# Side-chain chemistry at an antibody interface with a serine/threonine protein kinase

The site on this serine/threonine protein kinase posed a problem of mixed chemistry. Its strands and adjoining loops placed charged side chains, hydrophobic groups and exposed backbone close together, so an antibody Fv approaching one had to accommodate the others. All structures and binding effects described here were calculated, and experiments would be needed to confirm them.

Target sequence: MNAEAGSLPEFDRSGTAALERSGTAARCGPEVVAPEGVEAQTCVMARGKAVWGRVYYRNTTGEELRSVLTLMGPGGRTVELHCAPAAHDEPGTCETPRVPSSGTPGSATAIAEFMGAGPVEEAPLLLRAGSERAPGARG

Starting Fv: VH: QVQLVQSGAEVKKPGASVKVSCKAFGYTFGFNFIHWVRQAPGQGLEWVGWIFTKDGRTNYAQKFQGRVTMTRDTSISTAYMELSRLRSDDTAVYYCARRGHKNLDKIIWGQGTMVTVSS VL: DIQMTQSPSSVSASVGDRVTIACRASESVYNSLNWYQQRPGKAPQLLIYAATGLQSGVPSRFSGSGSGTDFTLTINSLQPEDFATYYCQQTLITPRTFGGGTKLEIK

Predicted structure:
């Protein structure tokens, strides 16, 4: 679990609280752990009228990975950034650029996908971590 | 292996509509973006839009907003692009494309569907 | 929308030459840029992803460089099969716009 993600104020799907704040807020999905040695937690971040995606990760596979972080923003606009998680056991982050949240910032979602190392023709998808929580989940 | 197979060529008159299909084989259909790209004869590539197959969310280039509708039918692993109020300058090859599900650096293209708009 | 400007629009070169193709974005796209090769009558094929990543099966004579707004595709030791049109595409934000293309003709 990434301590930084848990320390930020949250905002709901309406996004009203984030629009009124001067500080950064986050809406994060569950931490996802892959047995190969990758763990990640993906969030939608908001500050004022800006929204962006962030993934917190730890890569203990021993190799640099390739990953894609996609923000599906208000109004259907998507932002996609490629990341290269370093092969060490310290926590890391990757973020998309910030975009205006002129619609409903709480409607944005983010998805992070991590691909295994090695020859690209056989590199598997190791994990997918989304910013949405399961309906009815408490936690 | 993963492939995308598109519907056959279409000849339409101005003002009509066309619906092109893109059927996926050899992988799980969901959790991916299906992009549509067109190319008029002798011209470059033009991004039309995408559909996210899990929930059907779409995004279209401004030029096509109001004339294009993208849908999917997950039960038969098929995406559709419908373009209405056709004009002669809509004559093009229309491609569907997607990122590989297990290999994020791959892009798989359909074979293309020629749409000809003529009176 | 982010405009992608590609240059030159065409180039003639001999087998064995080194060819460079430039692509400029109207605003930063970070490393979110693809290069495609399109042979006549065929769908485009990905050569380079994320500005510098070589797609599986693409010969090592192809390379991509750049970030932000300025990007380059380089073909070292041009081969006859490299006759094609090349496109850049920014993939940062929708609409995912393409450059105008560069037609490579082999003498």
């Amino acid at each position: 679990m990434n301590a930084e993600a848990g320390s930020l104020p949250e905002f709901d799907r309406s996004g009203t609280a984030a629009l009124e704040r001067s500080g950064t807020a986050a809406r994060c999905g569950p931490e996802v752990v892959a047995p190969e040695g990758v763990e990640a937690q993906t969030c939608v971040m908001a500050r004022g009228k800006a929204v962006w995606g962030r993934v917190y990760y730890r890569n203990t596979t021993g190799e640099e990975l390739r990953s894609v972080l996609t923000l599906m923003g208000p109004g259907g606009r998507t932002v996609e950034l490629h990341c290269a998680p370093a092969a060490h056991d310290e926590p890391g982050t990757c973020e998309t650029p910030r975009v205006p949240s002129s619609g409903t910032p709480g409607s944005a979602t983010a998805i992070a996908e991590f691909m295994g190392a090695g020859p690209v023709e056989e590199a598997p998808l190791l994990l997918r971590a989304g910013s949405e929580r399961a309906p009815g989940a408490r936690g | 292996q993963v492939q995308l197979v598109q519907s056959g060529a279409e000849v339409k008159k101005p003002g009509a509509s066309v619906k092109v299909s893109c059927k996926a084989f050899g992988y799980t259909f969901g959790f991916n973006f299906i992009h549509w790209v067109r190319q008029a004869p002798g011209q470059g590539l033009e991004w039309v839009g995408w559909i996210f197959t899990k929930d059907g969310r779409t995004n279209y280039a401004q030029k096509f907003q109001g004339r294009v509708t993208m849908t999917r039918d997950t039960s038969i692993s098929t995406a559709y692009m419908e373009l209405s109020r056709l004009r002669s300058d809509d004559t093009a090859v229309y491609y569907c494309a997607r990122r590989g599900h297990k290999n994020l650096d791959k892009i798989i293209w359909g074979q293309g569907t020629m749409v000809t708009v003529s009176s | 929308d982010i405009q992608m400007t590609q240059s030159p629009s065409s180039v003639s070169a001999s087998v064995g030459d080194r060819v460079t193709i430039a692509c400029r974005a109207s605003e930063s796209v970070y490393n979110s840029l693809n290069w495609y090769q399109q042979r006549p009558g065929k769908a485009p094929q990905l050569l380079i992803y994320a500005a510098t990543g070589l797609q599986s099966g693409v010969p090592s004579r192809f390379s991509g460089s750049g970030s932000g707004t300025d990007f380059t595709l380089t073909i070292n030791s041009l081969q006859p099969e490299d006759f094609a049109t090349y496109y850049c595409q920014q993939t940062l934000i929708t609409p995912r716009t393409f450059g105008g293309g560069t037609k490579l003709e082999i003498k």

Antibody residues carry the prefix H: or L: for the heavy or light chain and are numbered sequentially along each chain; target residues have no prefix. Each mutant was made from, and compared with, the baseline, meaning the best design up to that point.

## The light chain along the Glu80 strand

Swapping L:Ser32 to Asn in CDR-L1 gave a large predicted loss. The serine had formed a hydrogen bond to the backbone of target Glu80. The mutant could not be placed reliably on the target, so the contacts of the longer amide side chain remained unknown.

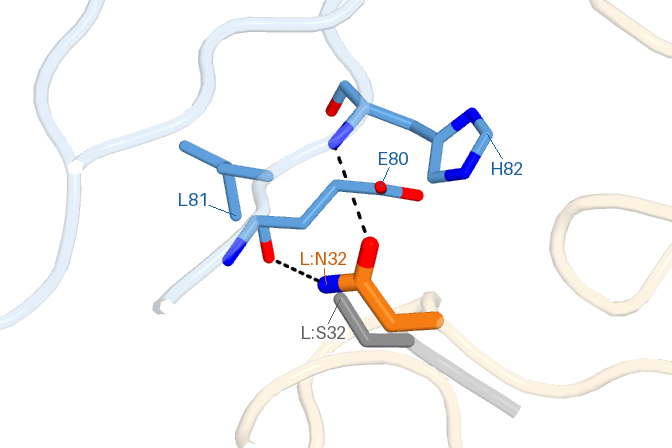
The L:Ser32 to Asn swap, with the old side chain in gray, the new one in orange, and target Glu80, Leu81 and His82 in blue. Each close-up shows one of several predicted models, with close polar atoms joined by dashes; the discussion ignores those that don't recur across predictions.

The calculation favored L:Leu92 to Phe in CDR-L3, and this mutant became the baseline. Leucine had rested against target Val79 and Pro97 while its backbone hydrogen-bonded to that of Glu80. Phenylalanine preserved these interactions, although elsewhere H:Asp105 lost contact with Val120. Since the partners at L:92 were unchanged, the gain plausibly came from the broader aromatic ring covering the same nonpolar patch more fully.

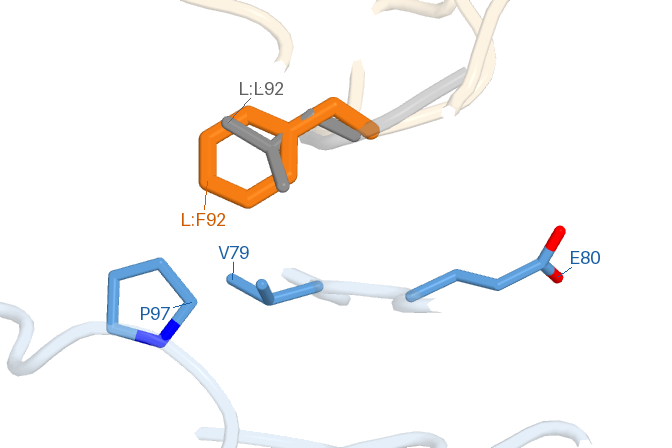
L:Leu92 to Phe, shown with target Val79, Glu80 and Pro97.

On the baseline containing L:Phe92, the L:Ser32 to Asn swap was strongly disfavored. In place of a complex with serine bonded to the Glu80 backbone, the calculation again produced no dependable arrangement. The change in CDR-L3 had evidently not made asparagine acceptable.

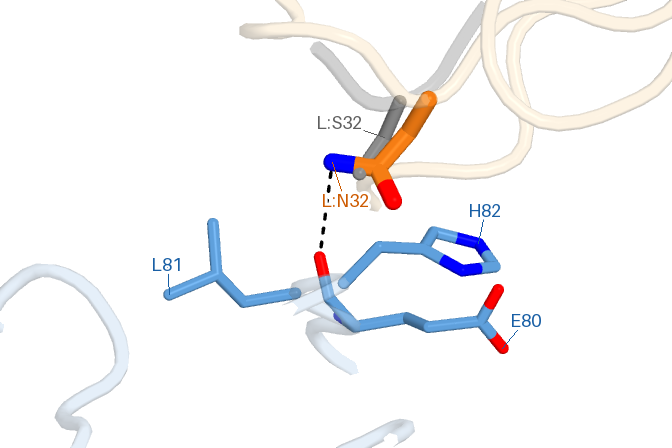
L:Ser32 to Asn beside target Glu80, Leu81 and His82.

Changing L:Tyr30 to Ser in CDR-L1 was expected to reduce affinity sharply. The tyrosine had lain against target Leu81 and Pro97, sharing the proline with L:Phe92, whereas the mutant's binding geometry was uncertain. Serine retains a hydroxyl but has no ring, so the loss of nonpolar coverage was a likely cause.

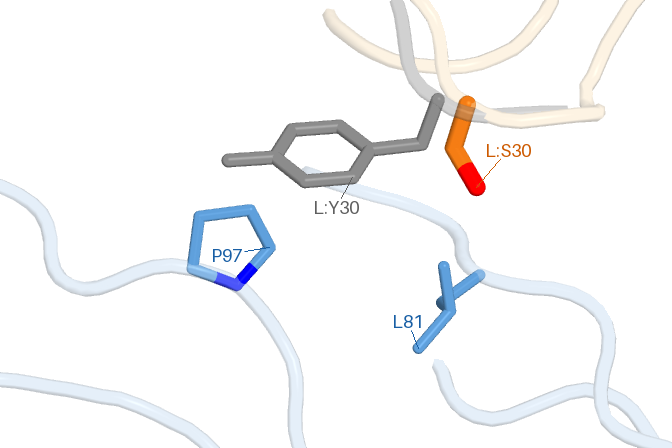
L:Tyr30 to Ser, with target Leu81 and Pro97.

For L:Thr91 to Lys in CDR-L3, the predicted effect was negative. Threonine had only grazed target Glu80; lysine formed a salt bridge with it, and L:Ser56 gained contact with Val120. These additions did not explain the loss. One possibility was that Glu80, already paired with H:Arg99 and L:Arg96, offered too little to repay stripping water from another cation.

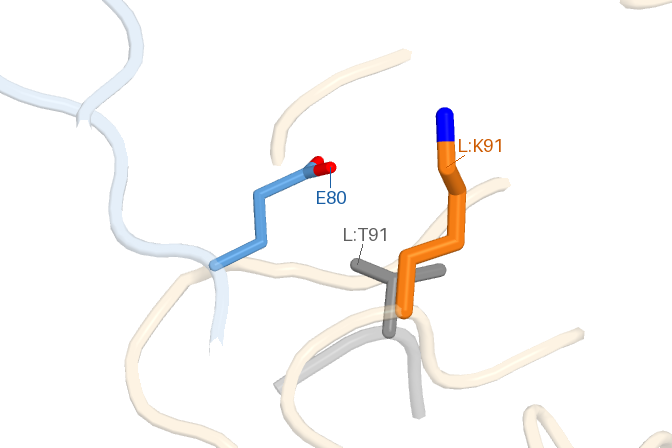
L:Thr91 to Lys next to target Glu80.

## Contacts of CDR-H3, CDR-L1 and CDR-H2

Swapping H:Asp105 to Leu in CDR-H3 gave a large predicted gain and was carried forward into the baseline alongside L:Phe92. Aspartate had formed a salt bridge with target Arg66, while leucine nestled against Arg66, Met115 and Val120. The gain came despite the further loss of the salt bridge from H:Arg99 to Glu80 and of the contact between H:Trp50 and Met72. Methionine, valine and the aliphatic stem of arginine can together present a largely nonpolar surface, which probably suited a branched hydrocarbon better than a carboxylate.

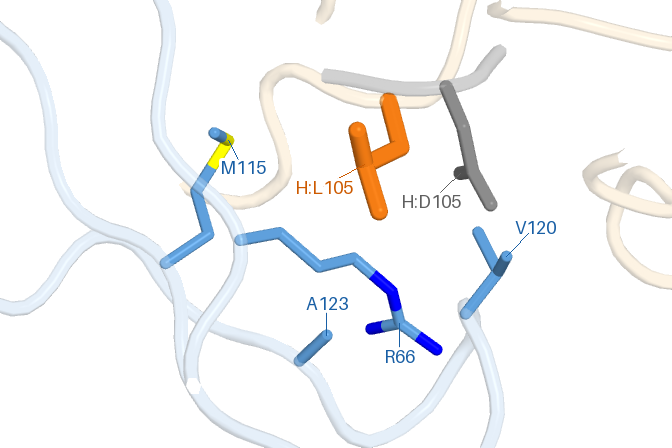
H:Asp105 to Leu among target Arg66, Met115, Val120 and Ala123.

With H:Leu105 in place, L:Ser32 to Asn had a strongly negative predicted effect. Here asparagine kept the hydrogen bond to the Glu80 backbone, but target Arg66 lost both its contact with H:Leu105 and its hydrogen bond to the framework residue L:Tyr49. This suggested that accommodating a larger residue at L:32 disturbed the fit elsewhere.

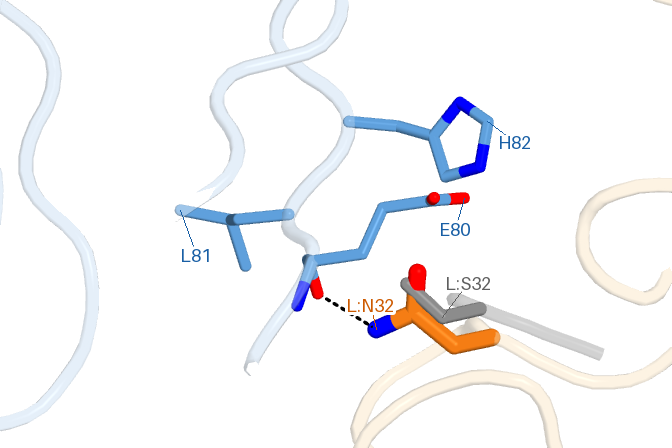
Target Glu80, Leu81 and His82 around the L:Ser32 to Asn swap.

Changing H:Lys54 to Tyr in CDR-H2 left predicted affinity essentially unchanged, and the baseline was retained. Lysine had made only marginal contact with target Glu132, and tyrosine found no lasting partner, although H:Phe31 gained contact with Pro135. The position appeared too peripheral for either side chain to matter much.

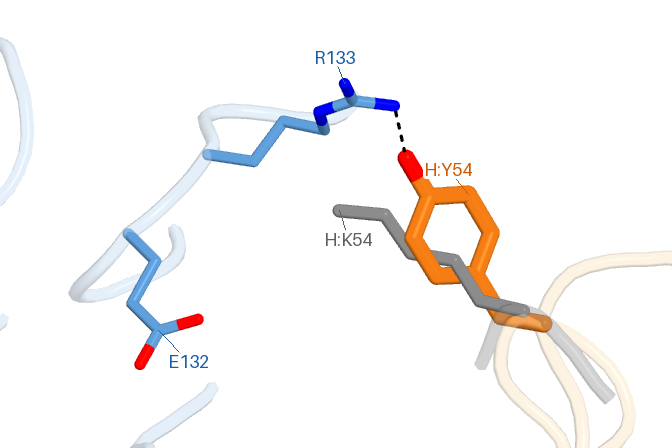
H:Lys54 to Tyr, with target Glu132 and Arg133.

## CDR-L2 and the surface around Arg66

The calculation strongly disfavored L:Ala50 to Tyr in CDR-L2. Alanine had sat against target His82. Tyrosine kept that contact, reached Val68 and hydrogen-bonded to Glu80, but its neighbor L:Tyr49 lost the hydrogen bond to Arg66. The ring may have been too bulky for a space suited to a methyl group, making its new contacts at the expense of the surrounding fit.

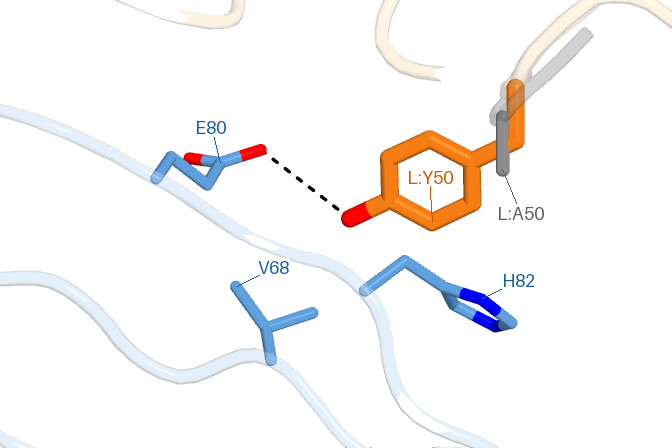
L:Ala50 to Tyr, shown with target Val68, Glu80 and His82.

In the same loop, L:Gly53 to Leu produced a predicted loss. Glycine had no persistent contact with the target, whereas leucine reached Arg66 and Val120. L:Tyr49 gave up its interactions with those same residues and met His82 instead, while H:Asn103 gained a hydrogen bond to the Glu121 backbone. Leucine thus seemed to compete for a surface that the tyrosine had already served well.

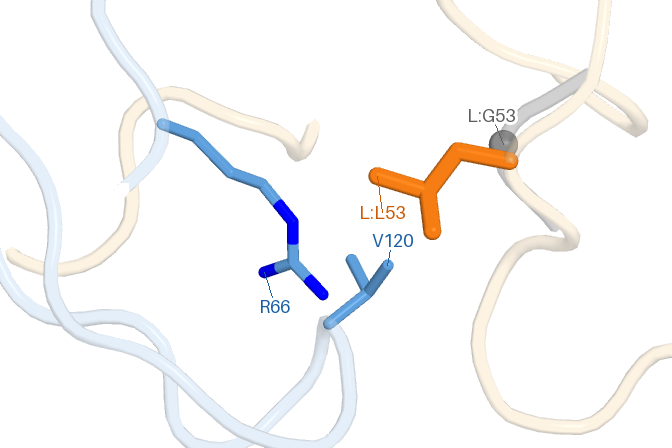
L:Gly53 to Leu beside target Arg66 and Val120.

The swap of H:Leu105 to Ala was expected to reduce affinity. Where leucine had engaged Arg66, Met115 and Val120, alanine merely brushed the methionine and valine, and L:Tyr49 also lost contact with Val120. This implied that leucine did more than remove the original charge, and that its ability to fill the space mattered.

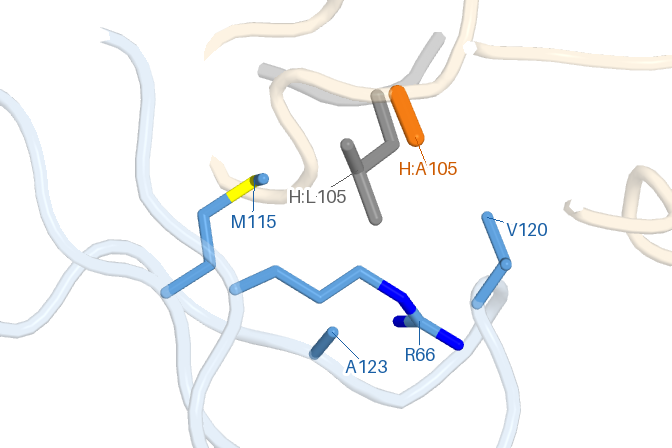
H:Leu105 to Ala, with target Arg66, Met115, Val120 and Ala123.

## CDR-L1 against the target backbone

A large predicted loss followed from swapping L:Ser32 to Phe. Phenylalanine has no side-chain group able to replace the serine's hydrogen bond to the Glu80 backbone, and it needs much more room. No reliable complex emerged for this mutant, so crowding remained an inference.

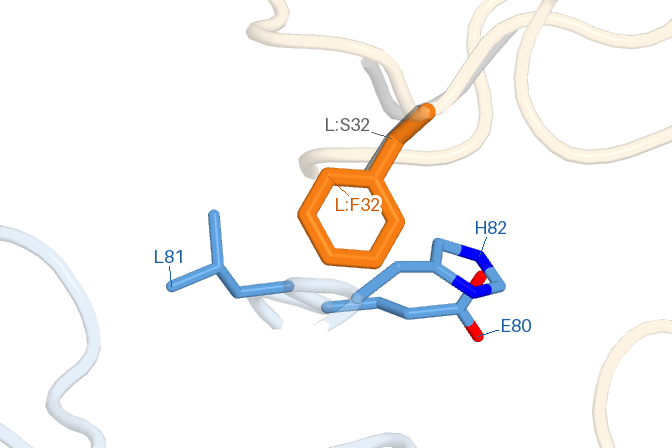
The L:Ser32 to Phe mutant laid onto the earlier design's pose, with target Glu80, Leu81 and His82.

L:Ser32 to Gln was strongly disfavored by the calculation. Glutamine retained the bond to the Glu80 backbone, added hydrogen bonds to the His82 backbone and the Glu80 side chain, and lay against Glu80 and Leu81. Elsewhere, H:Phe33 gained contact with Thr78, but H:Leu104 parted from Leu125 and L:Tyr49 lost its bond to Arg66. The richer local bonding apparently could not offset the adjustment that a longer side chain required.

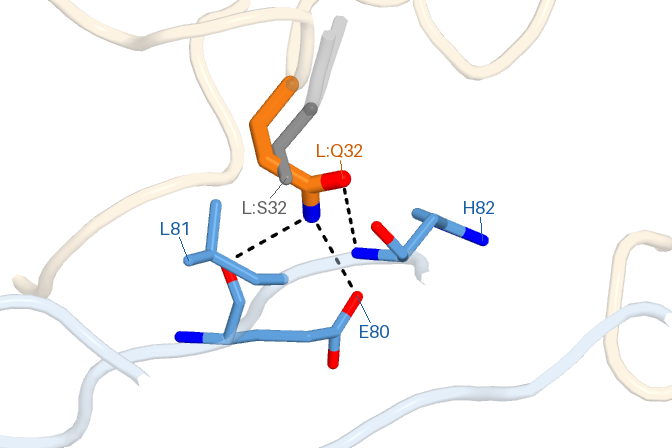
L:Ser32 to Gln alongside target Glu80, Leu81 and His82.

For L:Ser32 to Asp, the predicted effect was strongly negative. Aspartate lost the hydrogen bond to the target backbone and only skimmed Glu80, Leu81 and His82, while the bond between L:Tyr49 and Arg66 disappeared again. A carboxylate cannot donate a hydrogen bond and may have been repelled by Glu80. Because the neutral replacements had also fared badly, however, size was the simplest common explanation: all were larger than serine.

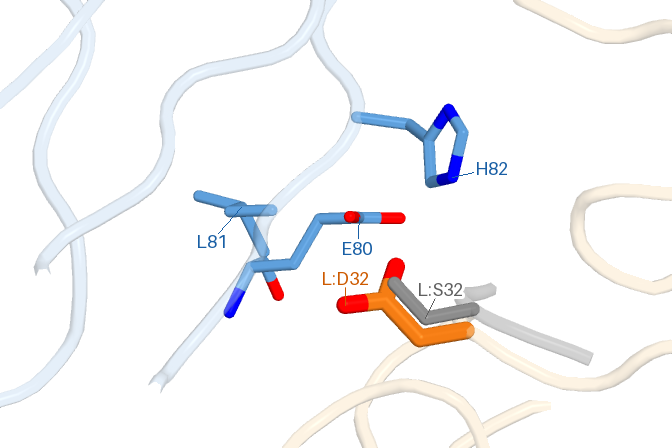
L:Ser32 to Asp, shown with target Glu80, Leu81 and His82.

## The heavy chain at Gly76 and Arg66

Swapping H:Asn59 to Met in CDR-H2 was about neutral in the calculation and was not carried forward. Asparagine had touched target Gly76 and hydrogen-bonded to its backbone. Methionine gave up the bond but lay along both Gly76 and Arg77, so the wider contact may have roughly balanced the lost polar interaction.

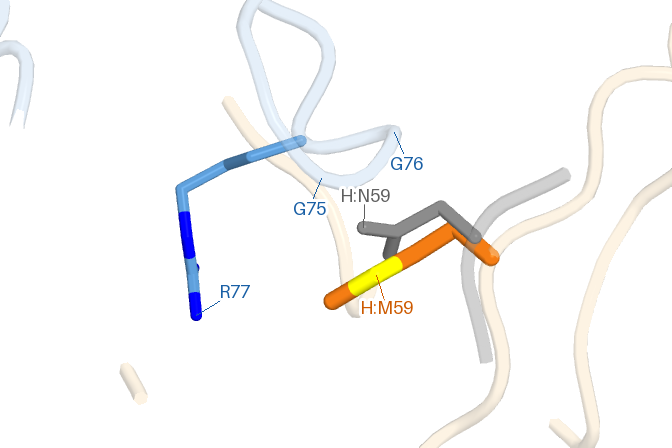
H:Asn59 to Met near target Gly75, Gly76 and Arg77.

Changing H:Leu105 to Glu was expected to reduce affinity greatly. Glutamate formed a salt bridge with Arg66, as the original aspartate had, but surrendered leucine's close fit against Arg66, Met115 and Val120. A new hydrogen bond from the L:Thr94 backbone to Arg77 did not compensate. Both acids had therefore fared far worse than leucine, consistent with a site where nonpolar contact was worth more than charge pairing.

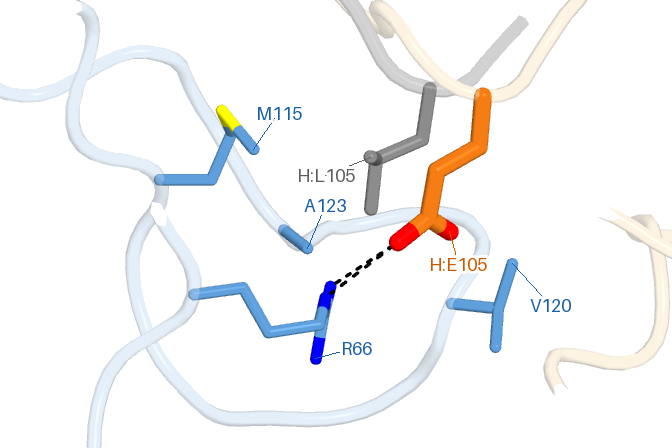
H:Leu105 to Glu among target Arg66, Met115, Val120 and Ala123.

## The interface as a whole

The best design combined L:Leu92 to Phe with H:Asp105 to Leu. It showed a large predicted gain over the starting Fv, and its interface was modelled with confidence.

Final Fv: VH: QVQLVQSGAEVKKPGASVKVSCKAFGYTFGFNFIHWVRQAPGQGLEWVGWIFTKDGRTNYAQKFQGRVTMTRDTSISTAYMELSRLRSDDTAVYYCARRGHKNLLKIIWGQGTMVTVSS VL: DIQMTQSPSSVSASVGDRVTIACRASESVYNSLNWYQQRPGKAPQLLIYAATGLQSGVPSRFSGSGSGTDFTLTINSLQPEDFATYYCQQTFITPRTFGGGTKLEIK

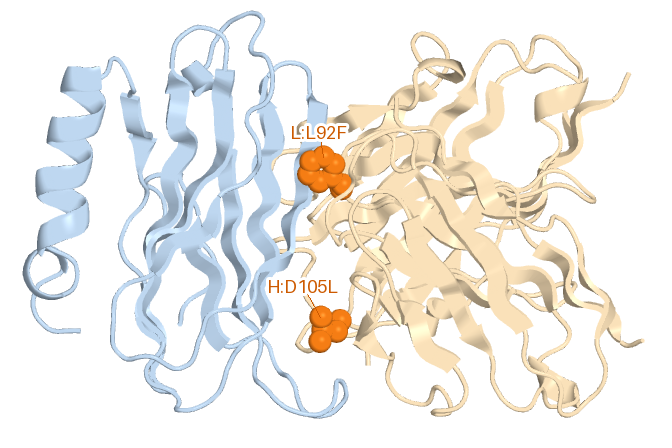
The whole final complex, with the target in pale blue, the Fv in pale orange, and the side chains that differ from the start as orange spheres.

The predictions favored a binder that covered the target's nonpolar patches while preserving hydrogen bonds to its exposed backbone. At H:105 they preferred leucine to a short or acidic side chain against Arg66, Met115 and Val120. At L:30 and L:92 they preferred aromatic rings over the patch formed by Val79, Leu81 and Pro97. Small residues were favored at L:Ser32, L:Ala50 and L:Gly53, where larger replacements often cost the hydrogen bond between L:Tyr49 and Arg66.

The modelled interface also rested on H:Phe33 and H:Phe52 around Met72, on backbone pairing of L:Thr94 with Thr78 and H:Lys102 with Leu125, and on salt bridges from L:Arg96 to Glu80 and H:Arg99 to Glu113, although none of these positions was varied. H:54 and H:59 each tolerated the swap tested, without benefit. The calculations argued against enlarging the small light-chain residues, adding a lysine at L:91 beside Glu80, or placing an acid at H:105, even when such swaps created new hydrogen bonds or salt bridges.